Designing a minibinder for an Actinomycetes cupin

Our starting design is a 66-residue minibinder that lays its second helix against a cupin type-2 domain-containing protein from Actinomycetes.

Target: MEDMNIPVNSPDTFGPADNESTAGMSTVRVLADAPAANPDRNVPAVSRLFQGDHANIIAFNFLPGQQLQDHKAAHPIIVQALRGTLDFTCGDETVRLEPGVAVHLPAYVIHRVDCPEDASADGNVLMLTMLTAEKV

Starting design: SLSLEERIKIIQKMFEQFMKENPELKGGDLALDFQHEMQKVKDGELETEVYYKDGKYVVIVRKAQQ

In silico complex, binder last:
């Protein structure tokens, strides 16, 4: 697969974070603070919830039929569906994401996410953790 | 004339500058919308013209003709 002009996302791609880490414990309420899904778009709603020490948390909210086409992250990632159902594809392998399933990818590995047509009409929330080396 | 790759690079830079100039906008949603539309340009569903006029780039985007 040619990867000419494949988007590369970093935490800054998603704008300023809603919250930053402090000297102590930081709490991120991902389901409560996930953005509202928008049926008028082909892509999920997205929000950068947290900019922290070596980690950023981004939430996506998908409706059936929405997708993130082939892309890669500038950092290693862990993805989990906290609510609903999503299909995570890397190469020839597709993993059904549902609560309790996590996927890890190294930086710069091409992947895509599709919300299946039979997924929840109320929203399907993906938690993306980017494992950053900066902002210590 | 500019190649498709060169036009995409210019459009990407213009988007990045626009986001820097408009930090109050919800950047994540716009970034995903932009990536989706740029895929249509790469796939040939959208045609672009990029030219330089009066000290700045001008971009025109339209649906491809059959």
């Amino acid at each position: 697969m040619e990867d000419m002009n494949i988007p590369v996302n970093s935490p800054d791609t998603f704008g300023p974070a809603d919250n930053e880490s402090t000297a102590g414990m930081s709490t991120v309420r991902v389901l409560a603070d996930a953005p509202a899904a928008n049926p008028d778009r082909n892509v999920p709603a997205v929000s950068r919830l947290f900019q922290g020490d070596h980690a950023n948390i981004i939430a996506f909210n998908f409706l059936p039929g929405q997708q993130l086409q082939d892309h890669k992250a500038a950092h290693p990632i862990i993805v989990q569906a906290l609510r609903g159902t999503l299909d995570f594809t890397c190469g020839d392998e597709t993993v059904r994401l549902e609560p309790g399933v996590a996927v890890h990818l190294p930086a710069y590995v091409i992947h895509r996410v599709d919300c299946p047509e039979d997924a929840s009409a109320d929203g399907n929330v993906l938690m993306l953790t980017m494992l950053t080396a900066e902002k210590v | 004339s500019l190649s498709l790759e060169e036009r995409i690079k210019i459009i990407q830079k213009m988007f990045e500058q626009f986001m820097k100039e408009n930090p109050e906008l919800k950047g994540g949603d716009l970034a995903l919308d932009f990536q989706h539309e740029m895929q249509k340009v790469k796939d040939g569903e959208l045609e672009t013209e990029v030219y330089y006029k009066d000290g700045k780039y001008v971009v025109i985007v339209r649906k491809a003709q059959q």

Along that helix, the binder's Leu32 meets a hydrophobic patch on the target, Asp29 and Asp33 pair with target Arg41, and Gln35, His36 and Gln39 lie against the target's loops. The structures and outcomes that follow all reflect how a structure prediction model sees the interface, and none comes from a laboratory. Each mutant is made from the best design so far, which we call the template.

Binder Lys26 and Gly27 sit in a loop, the first grazing target Val46 and the second Thr13 and Phe14. What happens with Lys26Met and Gly27Phe together?

Prediction: Computed binding is far weaker, and the binder finds no reliable placement. The loop may need glycine's small size or flexibility, but we cannot separate the two replacements.

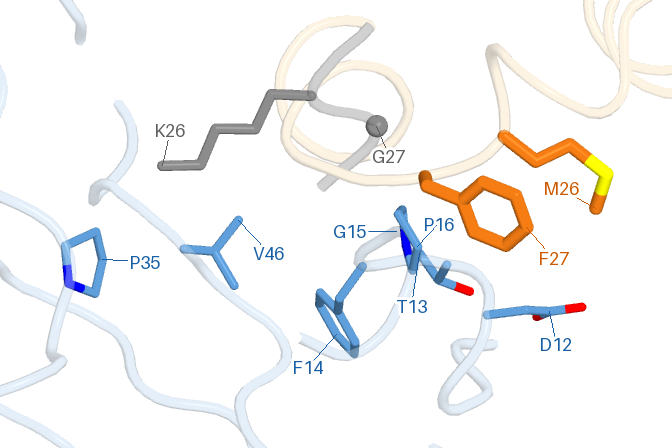
Gly27Phe and Lys26Met, with old side chains gray, new ones orange, and target residues including Thr13, Phe14 and Val46 blue. In every panel, a dashed line is a polar contact in that particular model; the text follows the consensus of the predictions, so the two can differ.

Gln17, in the binder's first helix, makes no lasting contact with the target. What does Gln17Glu do?

Prediction: Modelled binding is about the same. Glutamate also stays out of contact, so its charge probably goes unfelt. We keep the template.

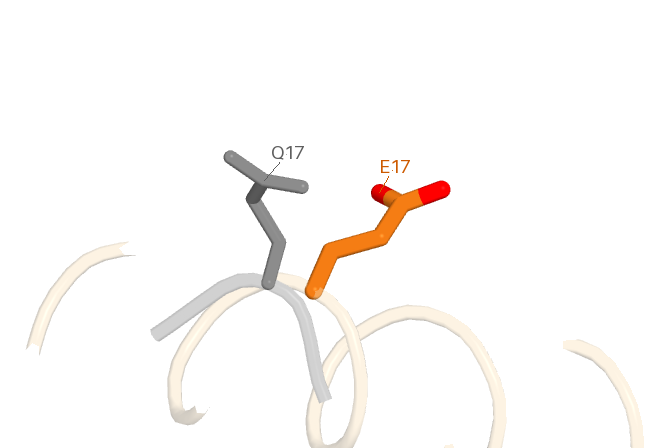
Gln17Glu, with no target residue near enough to draw.

Asp29, in the binder's second helix, forms a salt bridge with target Arg41 and hydrogen-bonds to the backbone of Val46. How does Asp29Glu fare?

Prediction: This is a poorer predicted binder, with an uncertain position. The charge is preserved, so the extra methylene may carry the carboxylate past its partners.

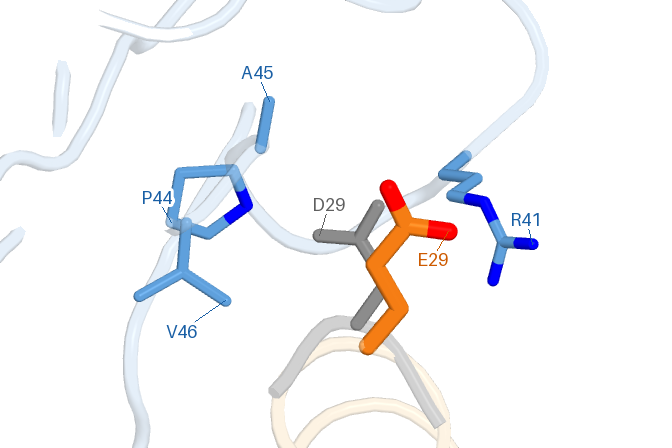
Asp29Glu beside target Arg41, Pro44, Ala45 and Val46.

Binder Leu32 nestles against target Val43, Val46, Phe60 and Leu68. What if we combine Leu32Asp with Asp29Met, at the position that pairs with target Arg41?

Prediction: Predicted binding is far weaker, and no convincing complex forms. Burying a charge among hydrophobic groups and removing a salt bridge are both plausible costs.

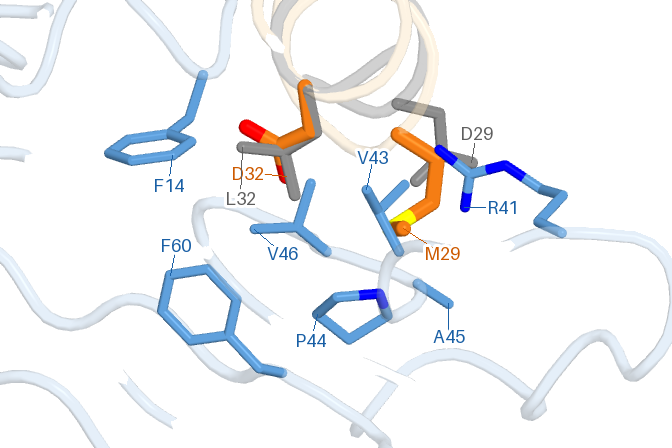
Asp29Met and Leu32Asp laid onto the template's pose, near target Arg41, Val43, Val46 and Phe60.

Further along the helix, binder Gln35 rests on target Pro7 and hydrogen-bonds to Asn9. What would you expect from Gln35Met?

Prediction: The mutant is a much poorer predicted binder and cannot be placed with confidence. Methionine has similar length but no amide, which suggests that the hydrogen bond matters.

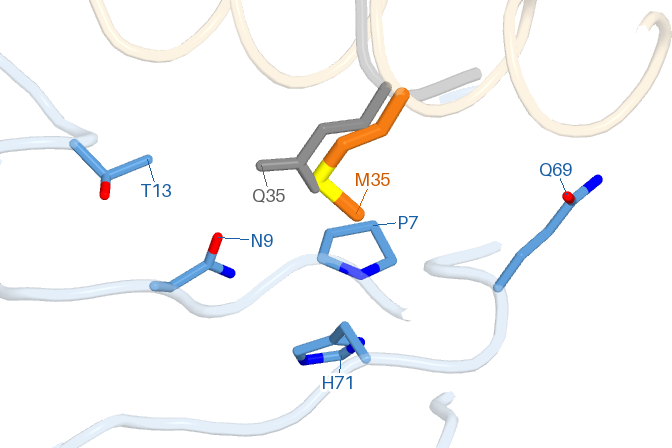
Gln35Met among target Pro7, Asn9 and Gln69.

Binder Gly28, early in the second helix, shares a backbone hydrogen bond with target Phe14. What comes of Gly28Leu together with Leu32Met at the hydrophobic patch?

Prediction: Modelled binding is far weaker, with no settled arrangement. Either added bulk at 28 or a changed shape at 32 could be responsible.

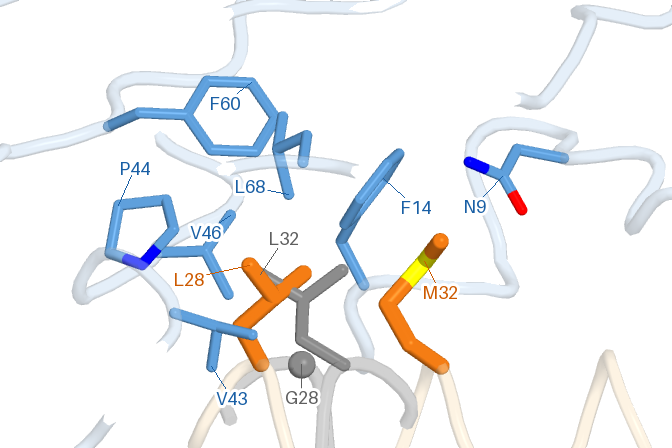
Leu32Met and Gly28Leu with target Phe14, Val43, Val46, Phe60 and Leu68.

Toward the other end of that helix, binder Gln39 leans on target Gln69. What does Gln39His do?

Prediction: Predicted binding is stronger. Histidine keeps the Gln69 contact, reaches target Asp70 and hydrogen-bonds to its backbone. The ring probably suits this loop by offering both a flat surface and a polar nitrogen. This mutant becomes the template.

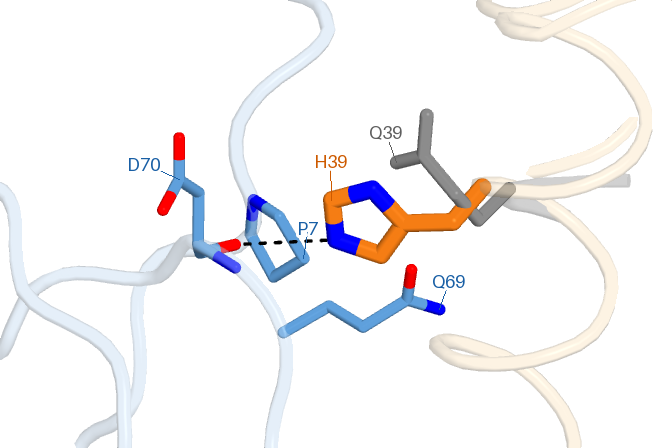
Gln39His beside target Pro7, Gln69 and Asp70.

Lys9, in the binder's first helix, lies against target Met4. How does Lys9Val compare?

Prediction: Computed binding is essentially unchanged. The shorter valine only brushes target Asn5, so the Met4 contact seems to contribute little. Lysine stays.

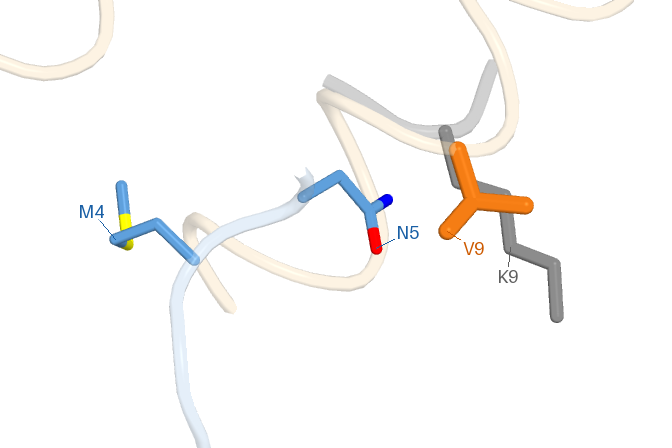
Lys9Val near target Met4 and Asn5.

Return to binder Leu32, against target Val43, Val46, Phe60 and Leu68. What happens with its isomer, in Leu32Ile?

Prediction: We get a far poorer predicted binder with no dependable pose. Isoleucine is similarly hydrophobic but branches closer to the backbone, so the patch appears to select for shape.

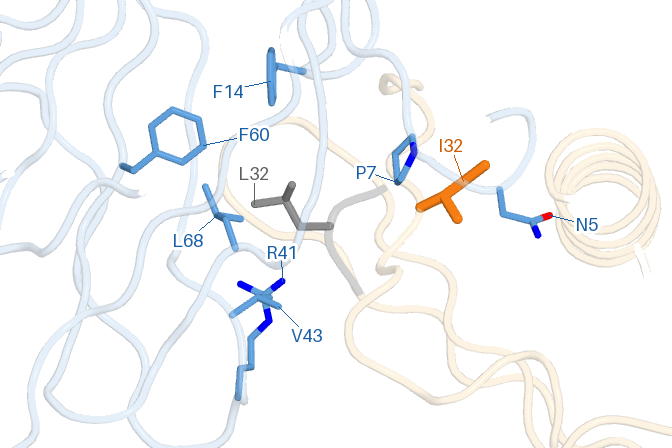
Leu32Ile laid onto the template's pose, with target Val43, Phe60 and Leu68.

A helical turn away, binder His36 touches target Asn42 and Val43 and hydrogen-bonds to Asn42 and Gln69. What about His36Glu?

Prediction: Modelled binding holds about level. Glutamate keeps the Val43 contact and hydrogen-bonds to target Gln67 and Gln69, apparently an even trade of polar partners. The template retains histidine.

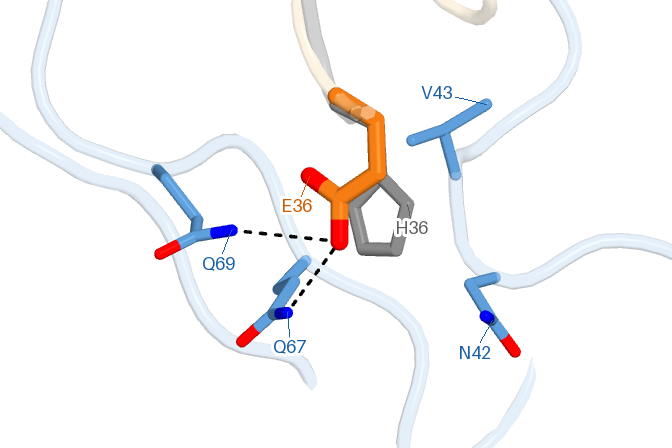
His36Glu with target Asn42, Val43, Gln67 and Gln69.

In this template, binder Gly28 just skims target Thr13, Phe14, Gly15 and Val46. What does Gly28Leu do alone?

Prediction: Predicted binding is much weaker, and the binder's placement is unresolved even with Leu32 intact. The helix likely passes too close to the target here to fit a leucine.

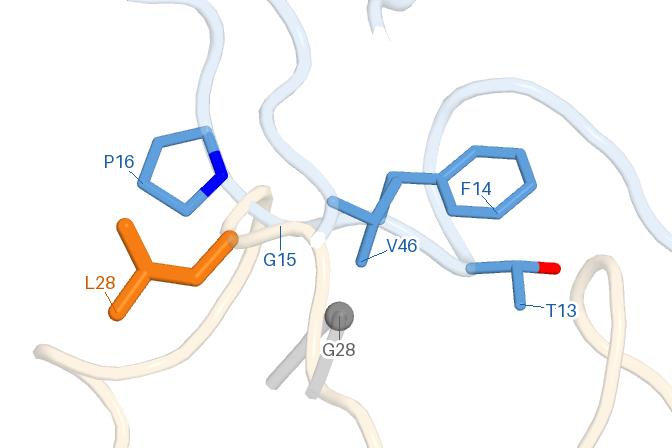
Gly28Leu laid onto the template's pose, near target Thr13, Phe14, Gly15 and Val46.

Suppose that same glycine, beside target Phe14, gives way to a flexible, charged residue. How does Gly28Glu fare?

Prediction: It is a poorer predicted binder. Glutamate finds no consistent partner on the target. Since polar and nonpolar replacements both lose ground, glycine's advantage is probably its lack of a side chain.

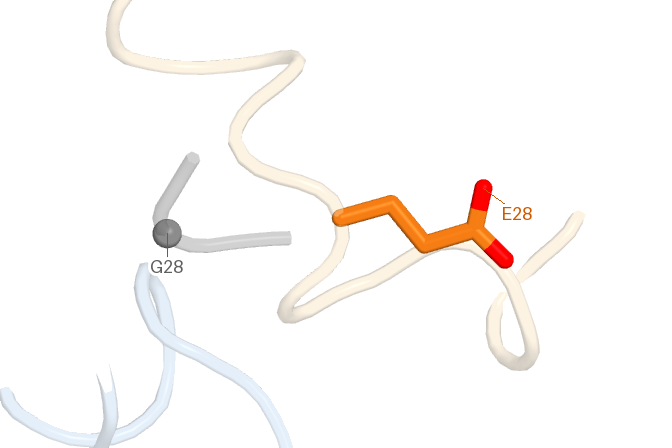
Gly28Glu, with the old binder laid onto the new pose and no target residue close enough to draw.

Binder Ala31 lightly touches target Thr13, next to Leu32 on the hydrophobic patch. What if both grow, through Ala31Leu and Leu32Tyr?

Prediction: Computed binding is far weaker, without a trustworthy pose. Crowding is a reasonable guess, though we learn nothing separate about position 31.

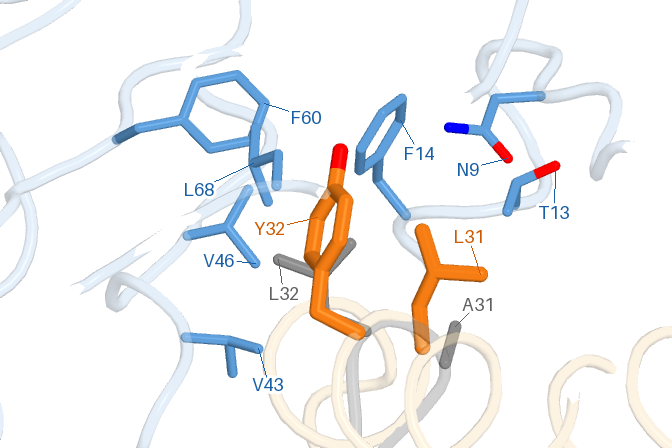
Leu32Tyr and Ala31Leu with target Thr13, Val43, Val46, Phe60 and Leu68.

Glu5, in the binder's first helix, grazes target Met4 and Asn5, while Asp33 in the second forms a salt bridge with target Arg41. What follows from Glu5His with Asp33Ser?

Prediction: The pair makes a better predicted binder. His5 has no lasting contact and Ser33 only brushes target Val43, but the binder shifts. Its Gly28 regains the backbone hydrogen bond to target Phe14, Ala31 settles on target Thr13, and His36 meets target Gln67 while losing its hydrogen bond to Asn42. The new seating may outweigh the lost salt bridge, though neither replacement can take the credit alone. Both enter the template.

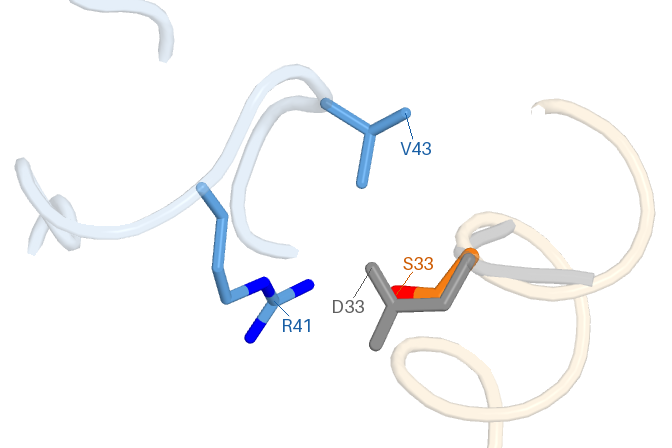
Asp33Ser beside target Arg41 and Val43.

Ile60, on the binder's second strand, has no regular target partner. What does Ile60Arg change?

Prediction: Predicted binding scarcely moves. Arginine finds no partner either, and a contact between binder Glu49 and target Val8 disappears at no evident cost. We keep isoleucine.

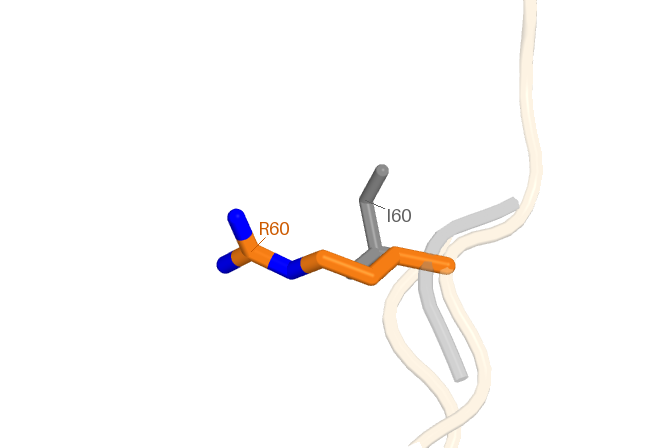
Ile60Arg, with no target residue within drawing range.

Binder His39 now touches target Met4, Gln69 and Asp70 and hydrogen-bonds to the Asp70 backbone. How does His39Tyr compare?

Prediction: It is about an equal predicted binder. Tyrosine keeps those contacts and adds target Pro7 and a hydrogen bond to the Gln69 backbone. Meanwhile binder His36 lets go of target Gln67 and Gln69 and bonds to Asn42, so gains and losses may cancel. His39 stays.

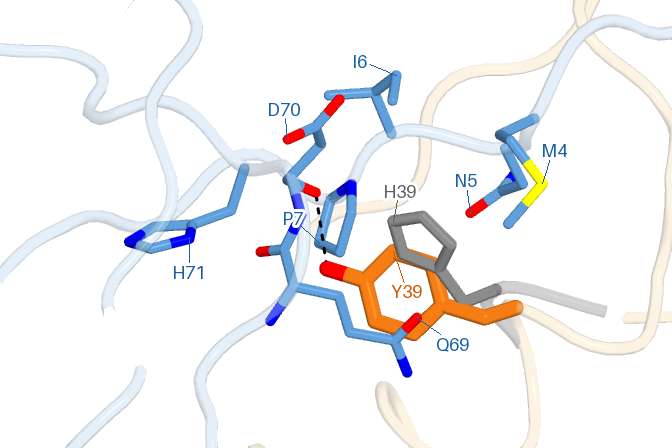
His39Tyr among target Met4, Pro7, Gln69 and Asp70.

Tyr57, on the binder's second strand, makes glancing contact with target Gly15. What would you expect of Tyr57Met?

Prediction: Modelled binding is stronger. Methionine lightly touches target Asp12, Thr13 and Gly15, while binder Glu49 loses its contact with target Val8. A flexible chain may fit this edge more easily, but such faint contacts do not explain the gain. Met57 joins the template.

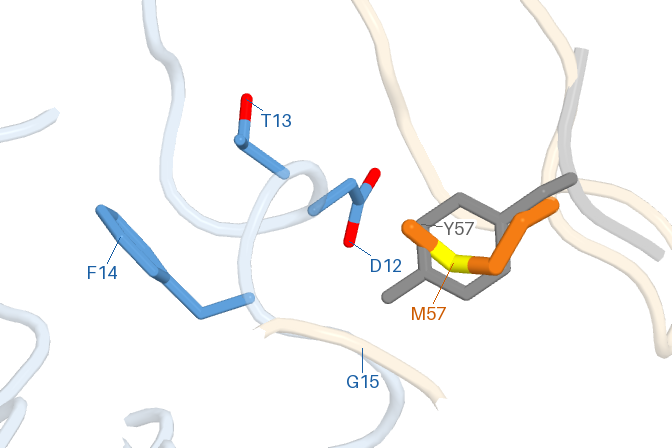
Tyr57Met near target Asp12, Thr13, Phe14 and Gly15.

Binder His39 still lies against target Gln69 and Asp70, bonded to the latter's backbone. What happens if His39Gln restores the original residue in this setting?

Prediction: Predicted binding is far weaker. Glutamine touches only Gln69, and the binder shifts. Its His36 trades packing against target Gln67 and Gln69 for a hydrogen bond to Asn42, and its Lys42 moves from target Glu2 to Asn5. The hold on Asp70, which histidine and tyrosine share, probably helps seat the whole helix. We keep His39.

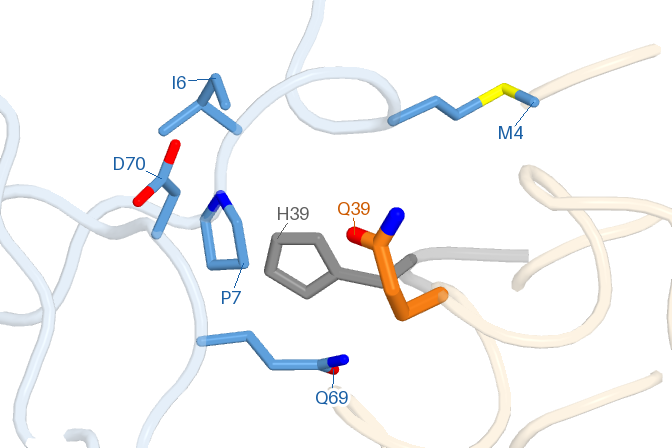
His39Gln with target Pro7, Gln69 and Asp70.

The best design overall carries Glu5His, Asp33Ser, Gln39His and Tyr57Met. It is a far better predicted binder than the starting design, and its interface is modelled with confidence.

Final design: SLSLHERIKIIQKMFEQFMKENPELKGGDLALSFQHEMHKVKDGELETEVYYKDGKMVVIVRKAQQ

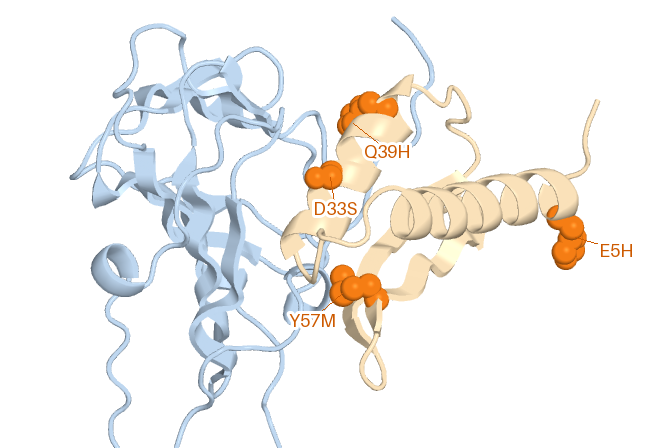
The final complex, with the target pale blue, the binder pale orange and the side chains that differ from the start as orange spheres.

So what does this target want? The predictions favor a closely seated helix, with glycine at binder position 28 beside target Phe14 and leucine at 32 against target Val43, Val46, Phe60 and Leu68. Around that core they favor well-placed polar groups: aspartate at 29 for target Arg41 and the Val46 backbone, glutamine at 35 for target Asn9, and a hydrogen-bonding ring, histidine or tyrosine, at 39 for target Asp70. Binder position 36 accepts histidine or glutamate, methionine is preferred to tyrosine at 57, and His5 with Ser33 is favored as a pair.

In the final model, the binder's loop residues Lys42 and Asp43 and its first strand, Leu46 to Tyr52, also hold the target's N-terminal stretch, partly through backbone hydrogen bonds, although no mutant tests them. The replacements at binder positions 9, 17 and 60 make little difference. The predictions advise against adding a large side chain at 28, lengthening the acid at 29, reshaping the leucine at 32, removing the amide at 35, or giving up the reach from 39 to target Asp70.